Client: My target is a mannose-1-phosphate guanyltransferase C-terminal domain-containing protein from Ecdysozoa, possibly just one domain of it: MCDEFDVIFRNPWLFQIDPTAKIGPNVSVGAKARIAAGVRVRESIVLAEAIINEHACVLHSVIGWRSVVGAWARVEGTPVSPNPNIPFAKLDNKPLFNIDGRLNPSLTILGSDVHVPAETVILNSIVLPYKELTASYKNQIIL

The starting binder is an antibody Fv: VH: QVQLVQSGAEVKKPGASVKVSCKAFGYKFDFRRVHWVRQAPGQGLEWVGWISMDVDRTNYAQKFQGRVTMTRDTSISTAYMELSRLRSDDTAVYYCARGQDGGTPGFIWGQGTMVTVSS VL: DIQMTQSPSSVSASVGDRVTIACRASESIGDGLNWYQQRPGKAPQLLIYAAKNLESGVPSRFSGSGSGTDFTLTINSLQPEDFATYYCQQDAGRSWTFGGGTKLEIK

Co-folded model of the target and the binder:
């Protein structure tokens, strides 16, 4: 499969992707999304009307509808190997660390209309819709 | 520490427009949304909307849709709220508010701008 | 929009009293609730963010509790400077909404 070049655009009339951005492998870009200069997106879903500002990095994440990732921000999940035998409905809301102190693998998921400030890091976190983040977060569920 | 300073009080006639400014001090980069909230004399607080300082986005309360326009000038860290076709019930103190810098939760508010619409 | 119902609308109390102010959201807002104090002629000032956390510089006699739909601001051992109007505000939804306010008056 075309891992490095597997990019899907939902509405080509409205996409705005800077030619210097590096997108893929395994990226879906929604309609009207804007991806600025120097952005790197890998293994991620960028939903419609999301904006990824210059030099941001989006790895192993879902960027919700109309969400904004600030310039030089990093939105990163921990890679999870696909296992088609695990039912999606059985995913637990687990603690971010197991009882042994090891980091659990997880995607970073931004809900709709989330704003990630410039020069911050969002790692292994789930952010509910409409949140205007003020800082970096690691291994948290942000309500 | 971030501070928000708003433009001075305004007296307007019905049907006119008013434009209130909100300038931020103490930011190096400012990507926070600026929220606008008003308070009529003796009344509670009412959200008007927000403008994003890093992207061309606004979000207006439905009550104000079509009458409010929010703009920004990022070179001077300033947000603007313009309310048109003023009515006497638009008389209020208009506040701007925004998130704090780097790692500090919560919102900081400007001092407020009194807008009086005399009939 | 998420409706915020704040009660009571006013309360008379004496210095040293314990005062409790309630706020209810029309749907779950998690911990996305803030409490503000507003003195006459002044901008609102943040007291409590994320339901329970004191803003820097706020006296420990203030506390917040609750999650989901029901929230409470408590002021222990009321001081003269605490007589003001208090507002709850949700920031979990698409828009901000505020409670109607609670005016705290000296008895």

Where do they meet?

Consultant: On a set of target loops, including Ile51, Arg66 and Val68, the region around His115, and the stretch from Pro129 to Thr134. Binder residues are marked HC or LC for heavy or light chain, and numbered sequentially along each. All structures and binding outcomes here are computed predictions, not measurements.

Client: The first trial changes HC Phe31 to Tyr. Is that variant predicted to bind the target more tightly than the start?

Consultant: HC Phe31, in CDR-H1, rests against target Ala118, and its backbone hydrogen-bonds to target His115. Yes, the variant is predicted to bind more tightly, and it becomes the parent sequence, the best design so far. Tyrosine keeps only the Ala118 contact. HC Arg32 also loses a hydrogen bond to the target's Thr134 backbone, and LC Asp31 leaves target Leu143, so the contacts do not explain the gain.

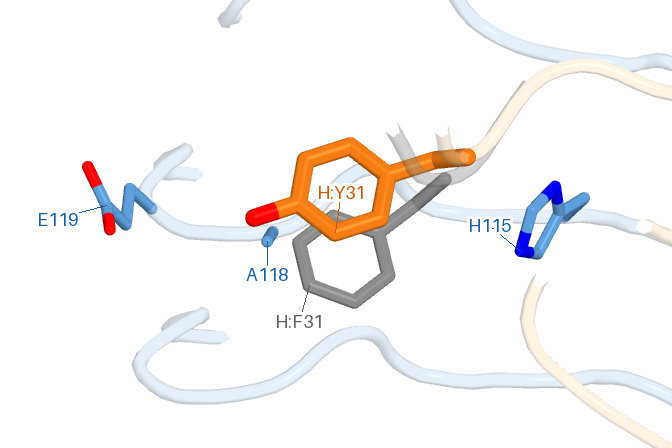
HC Phe31 to Tyr, with the old side chain in gray, the new one in orange, and target His115, Ala118 and Glu119 in blue. Throughout, dashed lines are the polar contacts of just the one model drawn; a bond that most other predictions lack is treated as absent in the text.

Client: If HC Arg57 to Lys were built, would it beat the parent sequence?

Consultant: This CDR-H2 arginine hydrogen-bonds to the backbones of target Glu49 and Arg66 and lies against Ile51 and Arg66. Probably not; the variant is predicted to fall far short. It has no reliable modeled placement, so its contacts are unknown. Lysine keeps the positive charge, which suggests that arginine's reach and multiple hydrogen-bond donors are what matter.

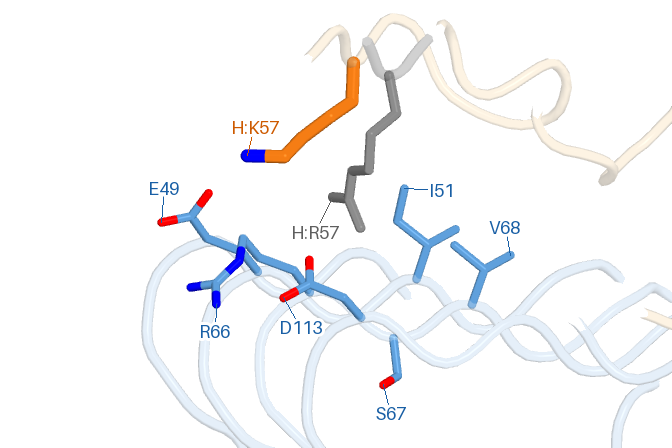
HC Arg57 to Lys, overlaid on the parent sequence's pose near target Glu49, Ile51 and Arg66.

Client: Does HC Arg57 to Glu represent an improvement?

Consultant: It replaces the same arginine, with its bonds to the target backbone. No, the prediction is a large regression, again without a trustworthy pose. Glutamate is shorter, negative and unable to donate hydrogen bonds to backbone carbonyls, which plausibly explains it. HC Arg57 stays.

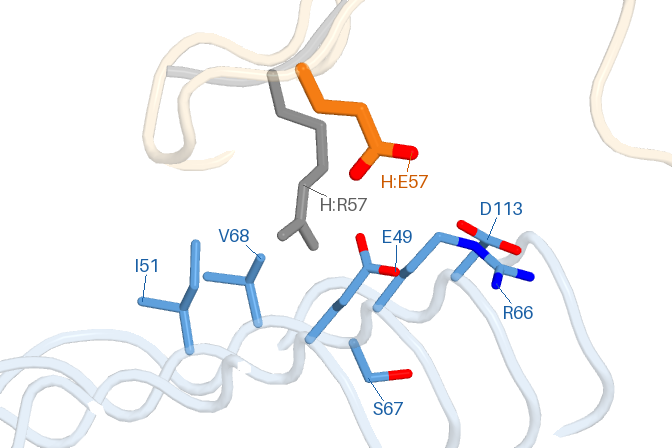
HC Arg57 to Glu, overlaid on the parent sequence's pose near target Glu49, Ile51 and Arg66.

Client: Describe how HC Gly99 to Leu is predicted to bind compared with the parent sequence.

Consultant: HC Gly99, in CDR-H3, has no consistent contact with the target. The variant is predicted to bind far more tightly and becomes the parent sequence. Leucine settles against target Glu132 and Thr134, probably filling space beside their carbon atoms that glycine leaves empty. Elsewhere, LC Asp91 gains a salt bridge and a backbone hydrogen bond to target Lys131, HC Gly103 changes how it bonds to target Thr134, and HC Arg33 loses a bond to the target's Asp113 backbone.

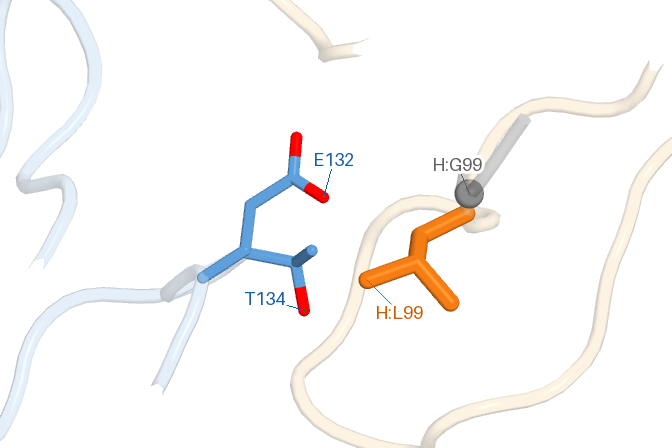
HC Gly99 to Leu, with target Glu132 and Thr134.

Client: Is predicted binding lost or gained with HC Asp101 to Pro?

Consultant: This CDR-H3 aspartate only grazes target Thr134. Predicted binding declines, so the replacement is dropped. Proline makes no lasting contact. HC Gly102 and HC Gly103 lose their backbone bonds to target Thr134, and LC Asp91 loses its backbone bond to target Lys131, though HC Arg33 regains its bond to target Asp113. Proline may distort the loop, or the loop may miss the aspartate itself.

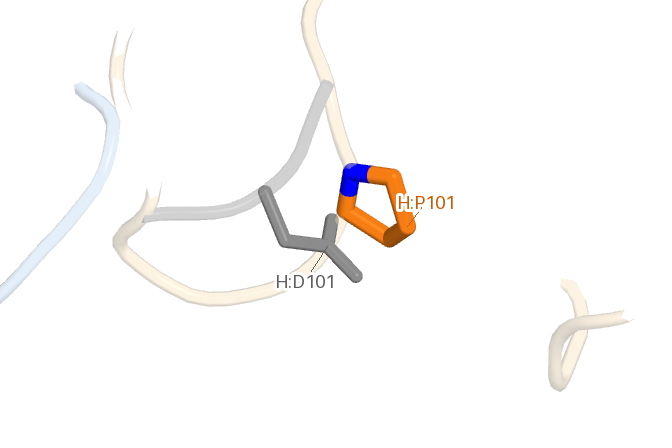
HC Asp101 to Pro, with the earlier binder overlaid on the new pose and no target residue near enough to draw.

Client: Is the LC Gly93 to Phe variant predicted to bind more tightly than the parent sequence?

Consultant: LC Gly93, in CDR-L3, just brushes target Tyr130. No; predicted binding is far weaker, and glycine stays. Phenylalanine makes the same marginal contact, so the contacts leave the drop unexplained. Its rigid ring may be hard for the loop to accommodate.

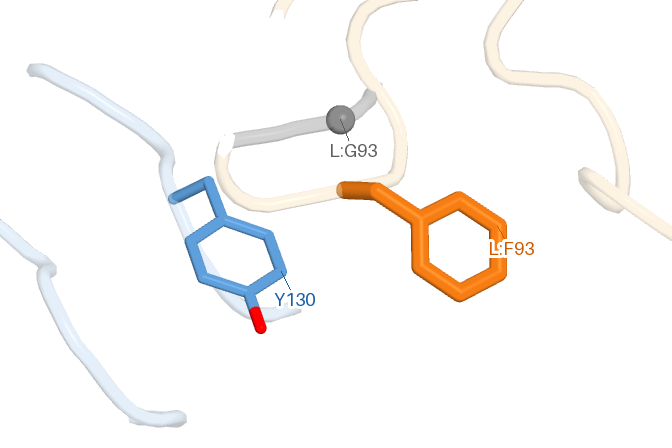
LC Gly93 to Phe, with target Tyr130.

Client: Assuming LC Trp96 to Arg were built, would it beat the parent sequence?

Consultant: This CDR-L3 tryptophan has no stable contact with the target. Most likely, yes: the variant is predicted to bind better and becomes the parent sequence. Arginine hydrogen-bonds to the backbone of target Tyr130. The benefit could come from that bond or from exchanging a bulky ring for a flexible, polar side chain.

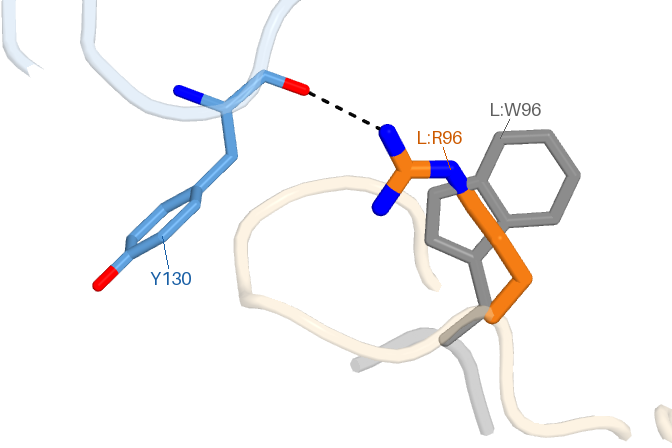
LC Trp96 to Arg, with target Tyr130.

Client: Is LC Ala92 to Tyr an improvement?

Consultant: LC Ala92, also in CDR-L3, lightly touches target Pro129, Tyr130 and Lys131. No; predicted binding is neither better nor worse, so alanine stays. Tyrosine skims the same residues, suggesting that its ring finds room but nothing useful to grip.

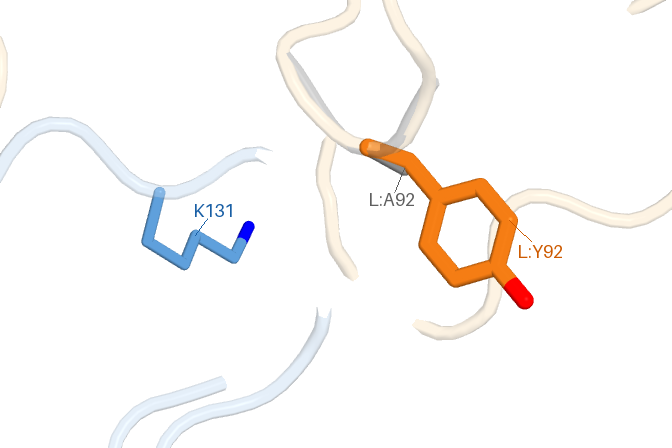
LC Ala92 to Tyr, with target Lys131.

Client: How does HC Gly102 to Ser compare with the parent sequence?

Consultant: This CDR-H3 glycine shares a backbone-to-backbone hydrogen bond with target Thr134. The variant is predicted to bind about as well and is not carried forward. Serine holds no steady contact, so that particular bond appears dispensable.

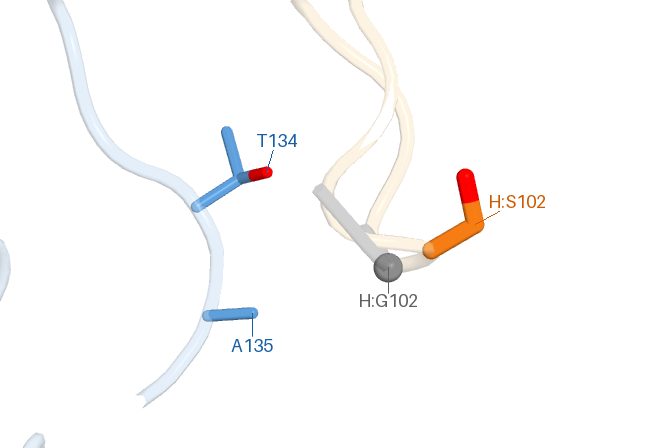
HC Gly102 to Ser, with target Thr134 and Ala135.

Client: Is predicted binding lost or gained with HC Asp101 to Leu?

Consultant: The aspartate still sits at the fringe of target Thr134. Binding is predicted to decline, so it stays. Leucine touches that threonine just as lightly, and the contacts offer no explanation. Since proline and leucine both fall short, the loop may prefer a polar or negative side chain here.

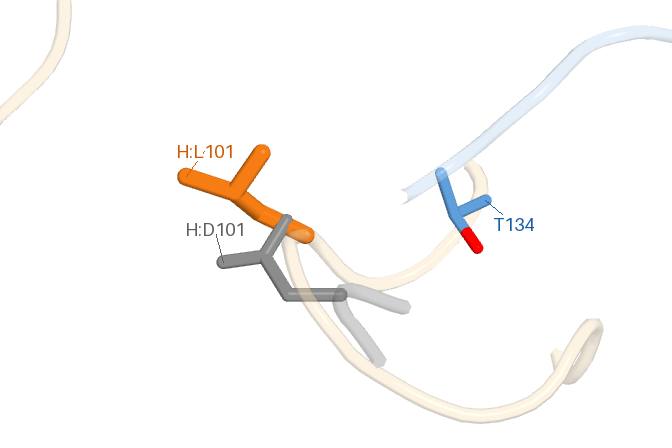
HC Asp101 to Leu, with target Thr134.

Client: Is the LC Asp91 to Asn variant predicted to bind more tightly than the parent sequence?

Consultant: LC Asp91, in CDR-L3, holds target Lys131 through a salt bridge and a hydrogen bond from its own backbone. No, predicted binding is essentially unchanged, and aspartate is retained. Neutral asparagine keeps the backbone bond and gives up the salt bridge, which suggests that the charge pair adds little.

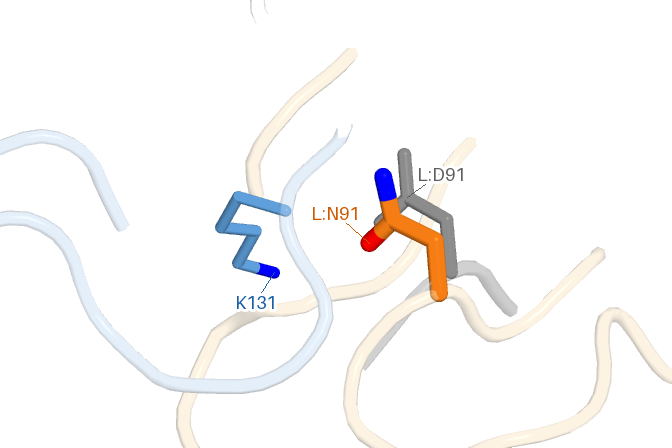
LC Asp91 to Asn, with target Lys131.

Client: If HC Leu99 to Tyr were built, would it beat the parent sequence?

Consultant: The leucine nestles against target Glu132 and Thr134. Probably not; the variant is expected to fall short, so leucine stays. Tyrosine meets the same residues, so the difference may lie in fit: a branched aliphatic side chain seems to suit this space better than a longer aromatic one.

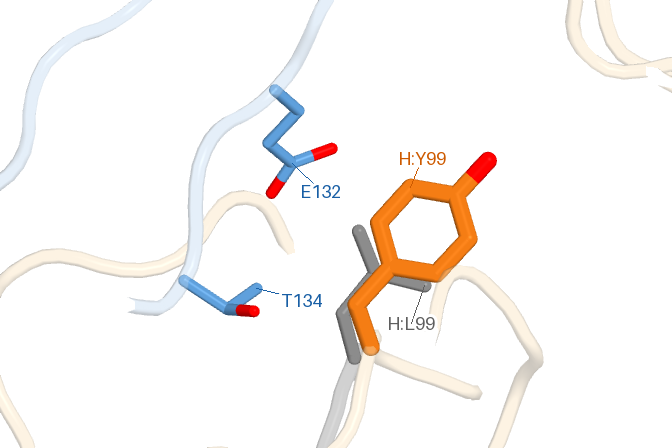
HC Leu99 to Tyr, with target Glu132 and Thr134.

Client: Does LC Arg96 to Gln represent an improvement?

Consultant: The arginine bonds to the backbone of target Tyr130. No; computed binding is about level, and arginine stays. Glutamine manages that without any consistent target contact, so the earlier gain here probably owes more to removing tryptophan than to the hydrogen bond.

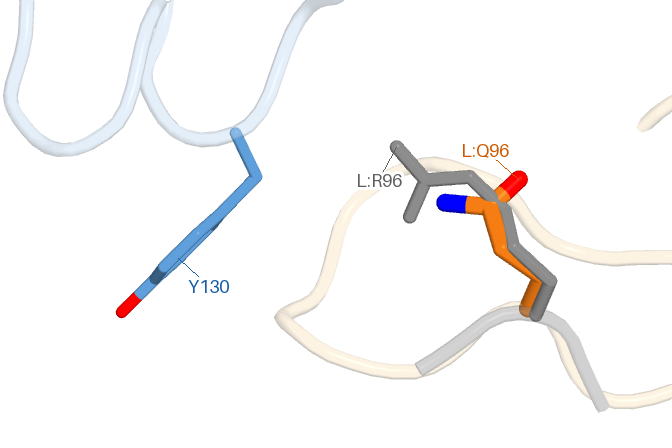
LC Arg96 to Gln, with target Tyr130.

Client: Describe how LC Gly93 to Leu compares with the parent sequence.

Consultant: The glycine makes only glancing contact with target Tyr130. The variant is predicted to bind much as the parent sequence does and is not adopted. Leucine's contact is equally faint, and LC Arg96 loses its bond to the target's Tyr130 backbone. Glycine therefore seems not to be required, and phenylalanine's penalty may reflect its particular size or shape.

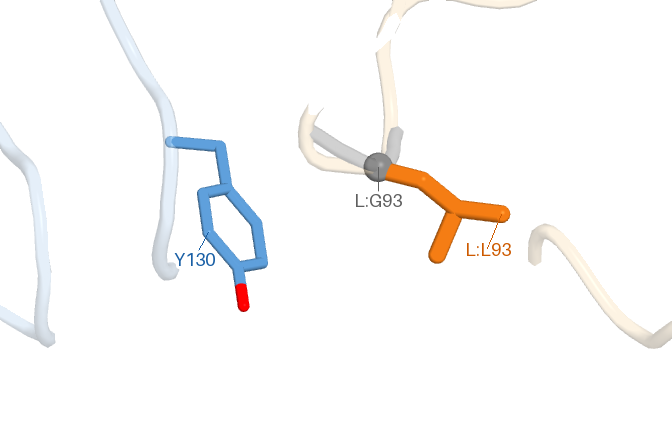
LC Gly93 to Leu, with target Tyr130.

Client: Is predicted binding lost or gained with HC Asp54 to Ser?

Consultant: This CDR-H2 aspartate lies against target His115 and hydrogen-bonds to it. Predicted binding is simply preserved, so the parent sequence stands. Serine only skirts target Asn53, Val68 and His115, while HC Arg57 loses its packing with target Ile51 and LC Arg96 its bond to target Tyr130. Those contacts seem to be expendable, or offset in some unseen way.

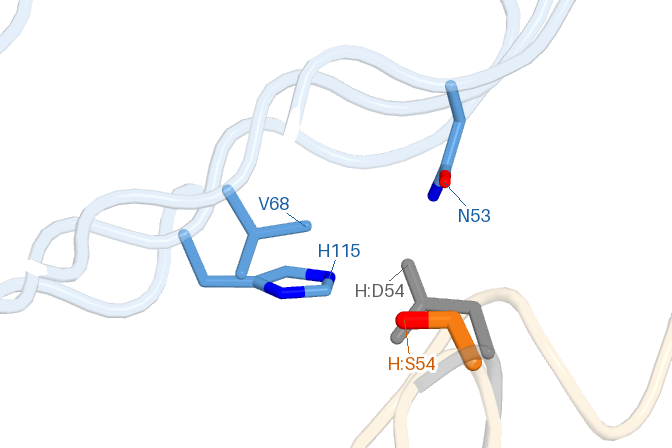
HC Asp54 to Ser, with target Asn53, Val68 and His115.

Client: Which design ranks highest overall?

Consultant: The one combining HC Phe31 to Tyr, HC Gly99 to Leu and LC Trp96 to Arg. It is predicted to bind far better than the start, and its interface is modeled with confidence. Its sequence is: VH: QVQLVQSGAEVKKPGASVKVSCKAFGYKFDYRRVHWVRQAPGQGLEWVGWISMDVDRTNYAQKFQGRVTMTRDTSISTAYMELSRLRSDDTAVYYCARLQDGGTPGFIWGQGTMVTVSS VL: DIQMTQSPSSVSASVGDRVTIACRASESIGDGLNWYQQRPGKAPQLLIYAAKNLESGVPSRFSGSGSGTDFTLTINSLQPEDFATYYCQQDAGRSRTFGGGTKLEIK

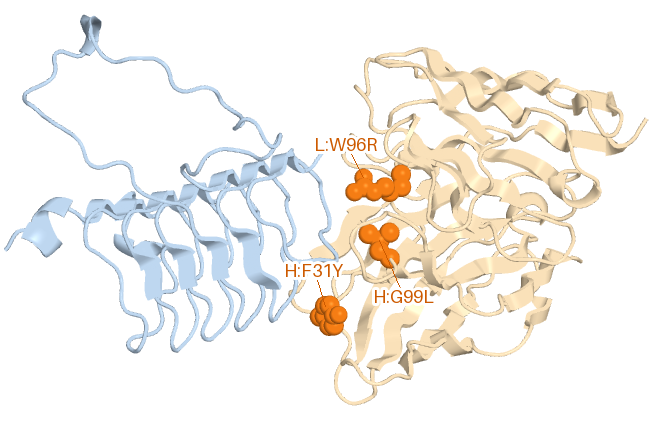
The whole final complex, with the target in pale blue, the binder in pale orange, and side chains that differ from the start as orange spheres.

Client: So what does this target want from a binder?

Consultant: The predictions most strongly favor arginine at HC 57, reaching the backbones of target Glu49 and Arg66, and a medium-sized aliphatic side chain, leucine, at HC 99 against target Glu132 and Thr134. They also prefer tyrosine to phenylalanine at HC 31, aspartate at HC 101, and a flexible polar residue such as arginine or glutamine at LC 96.

Around these, HC Arg33 and HC His35 bond to target Glu132, HC Arg32 and HC Gly103 bond to target Thr134, HC Val55 covers the hydrophobic target residues Ile51 and Val68, and LC Arg94 leans on target Tyr130. No trial varies those positions, so their importance is untested. HC 54, HC 102, LC 91 and LC 92 each tolerate the one replacement tried.

The predictions argue against lysine or glutamate at HC 57, glycine or tyrosine at HC 99, proline or leucine at HC 101, tryptophan at LC 96, and phenylalanine at LC 93, where leucine is tolerated.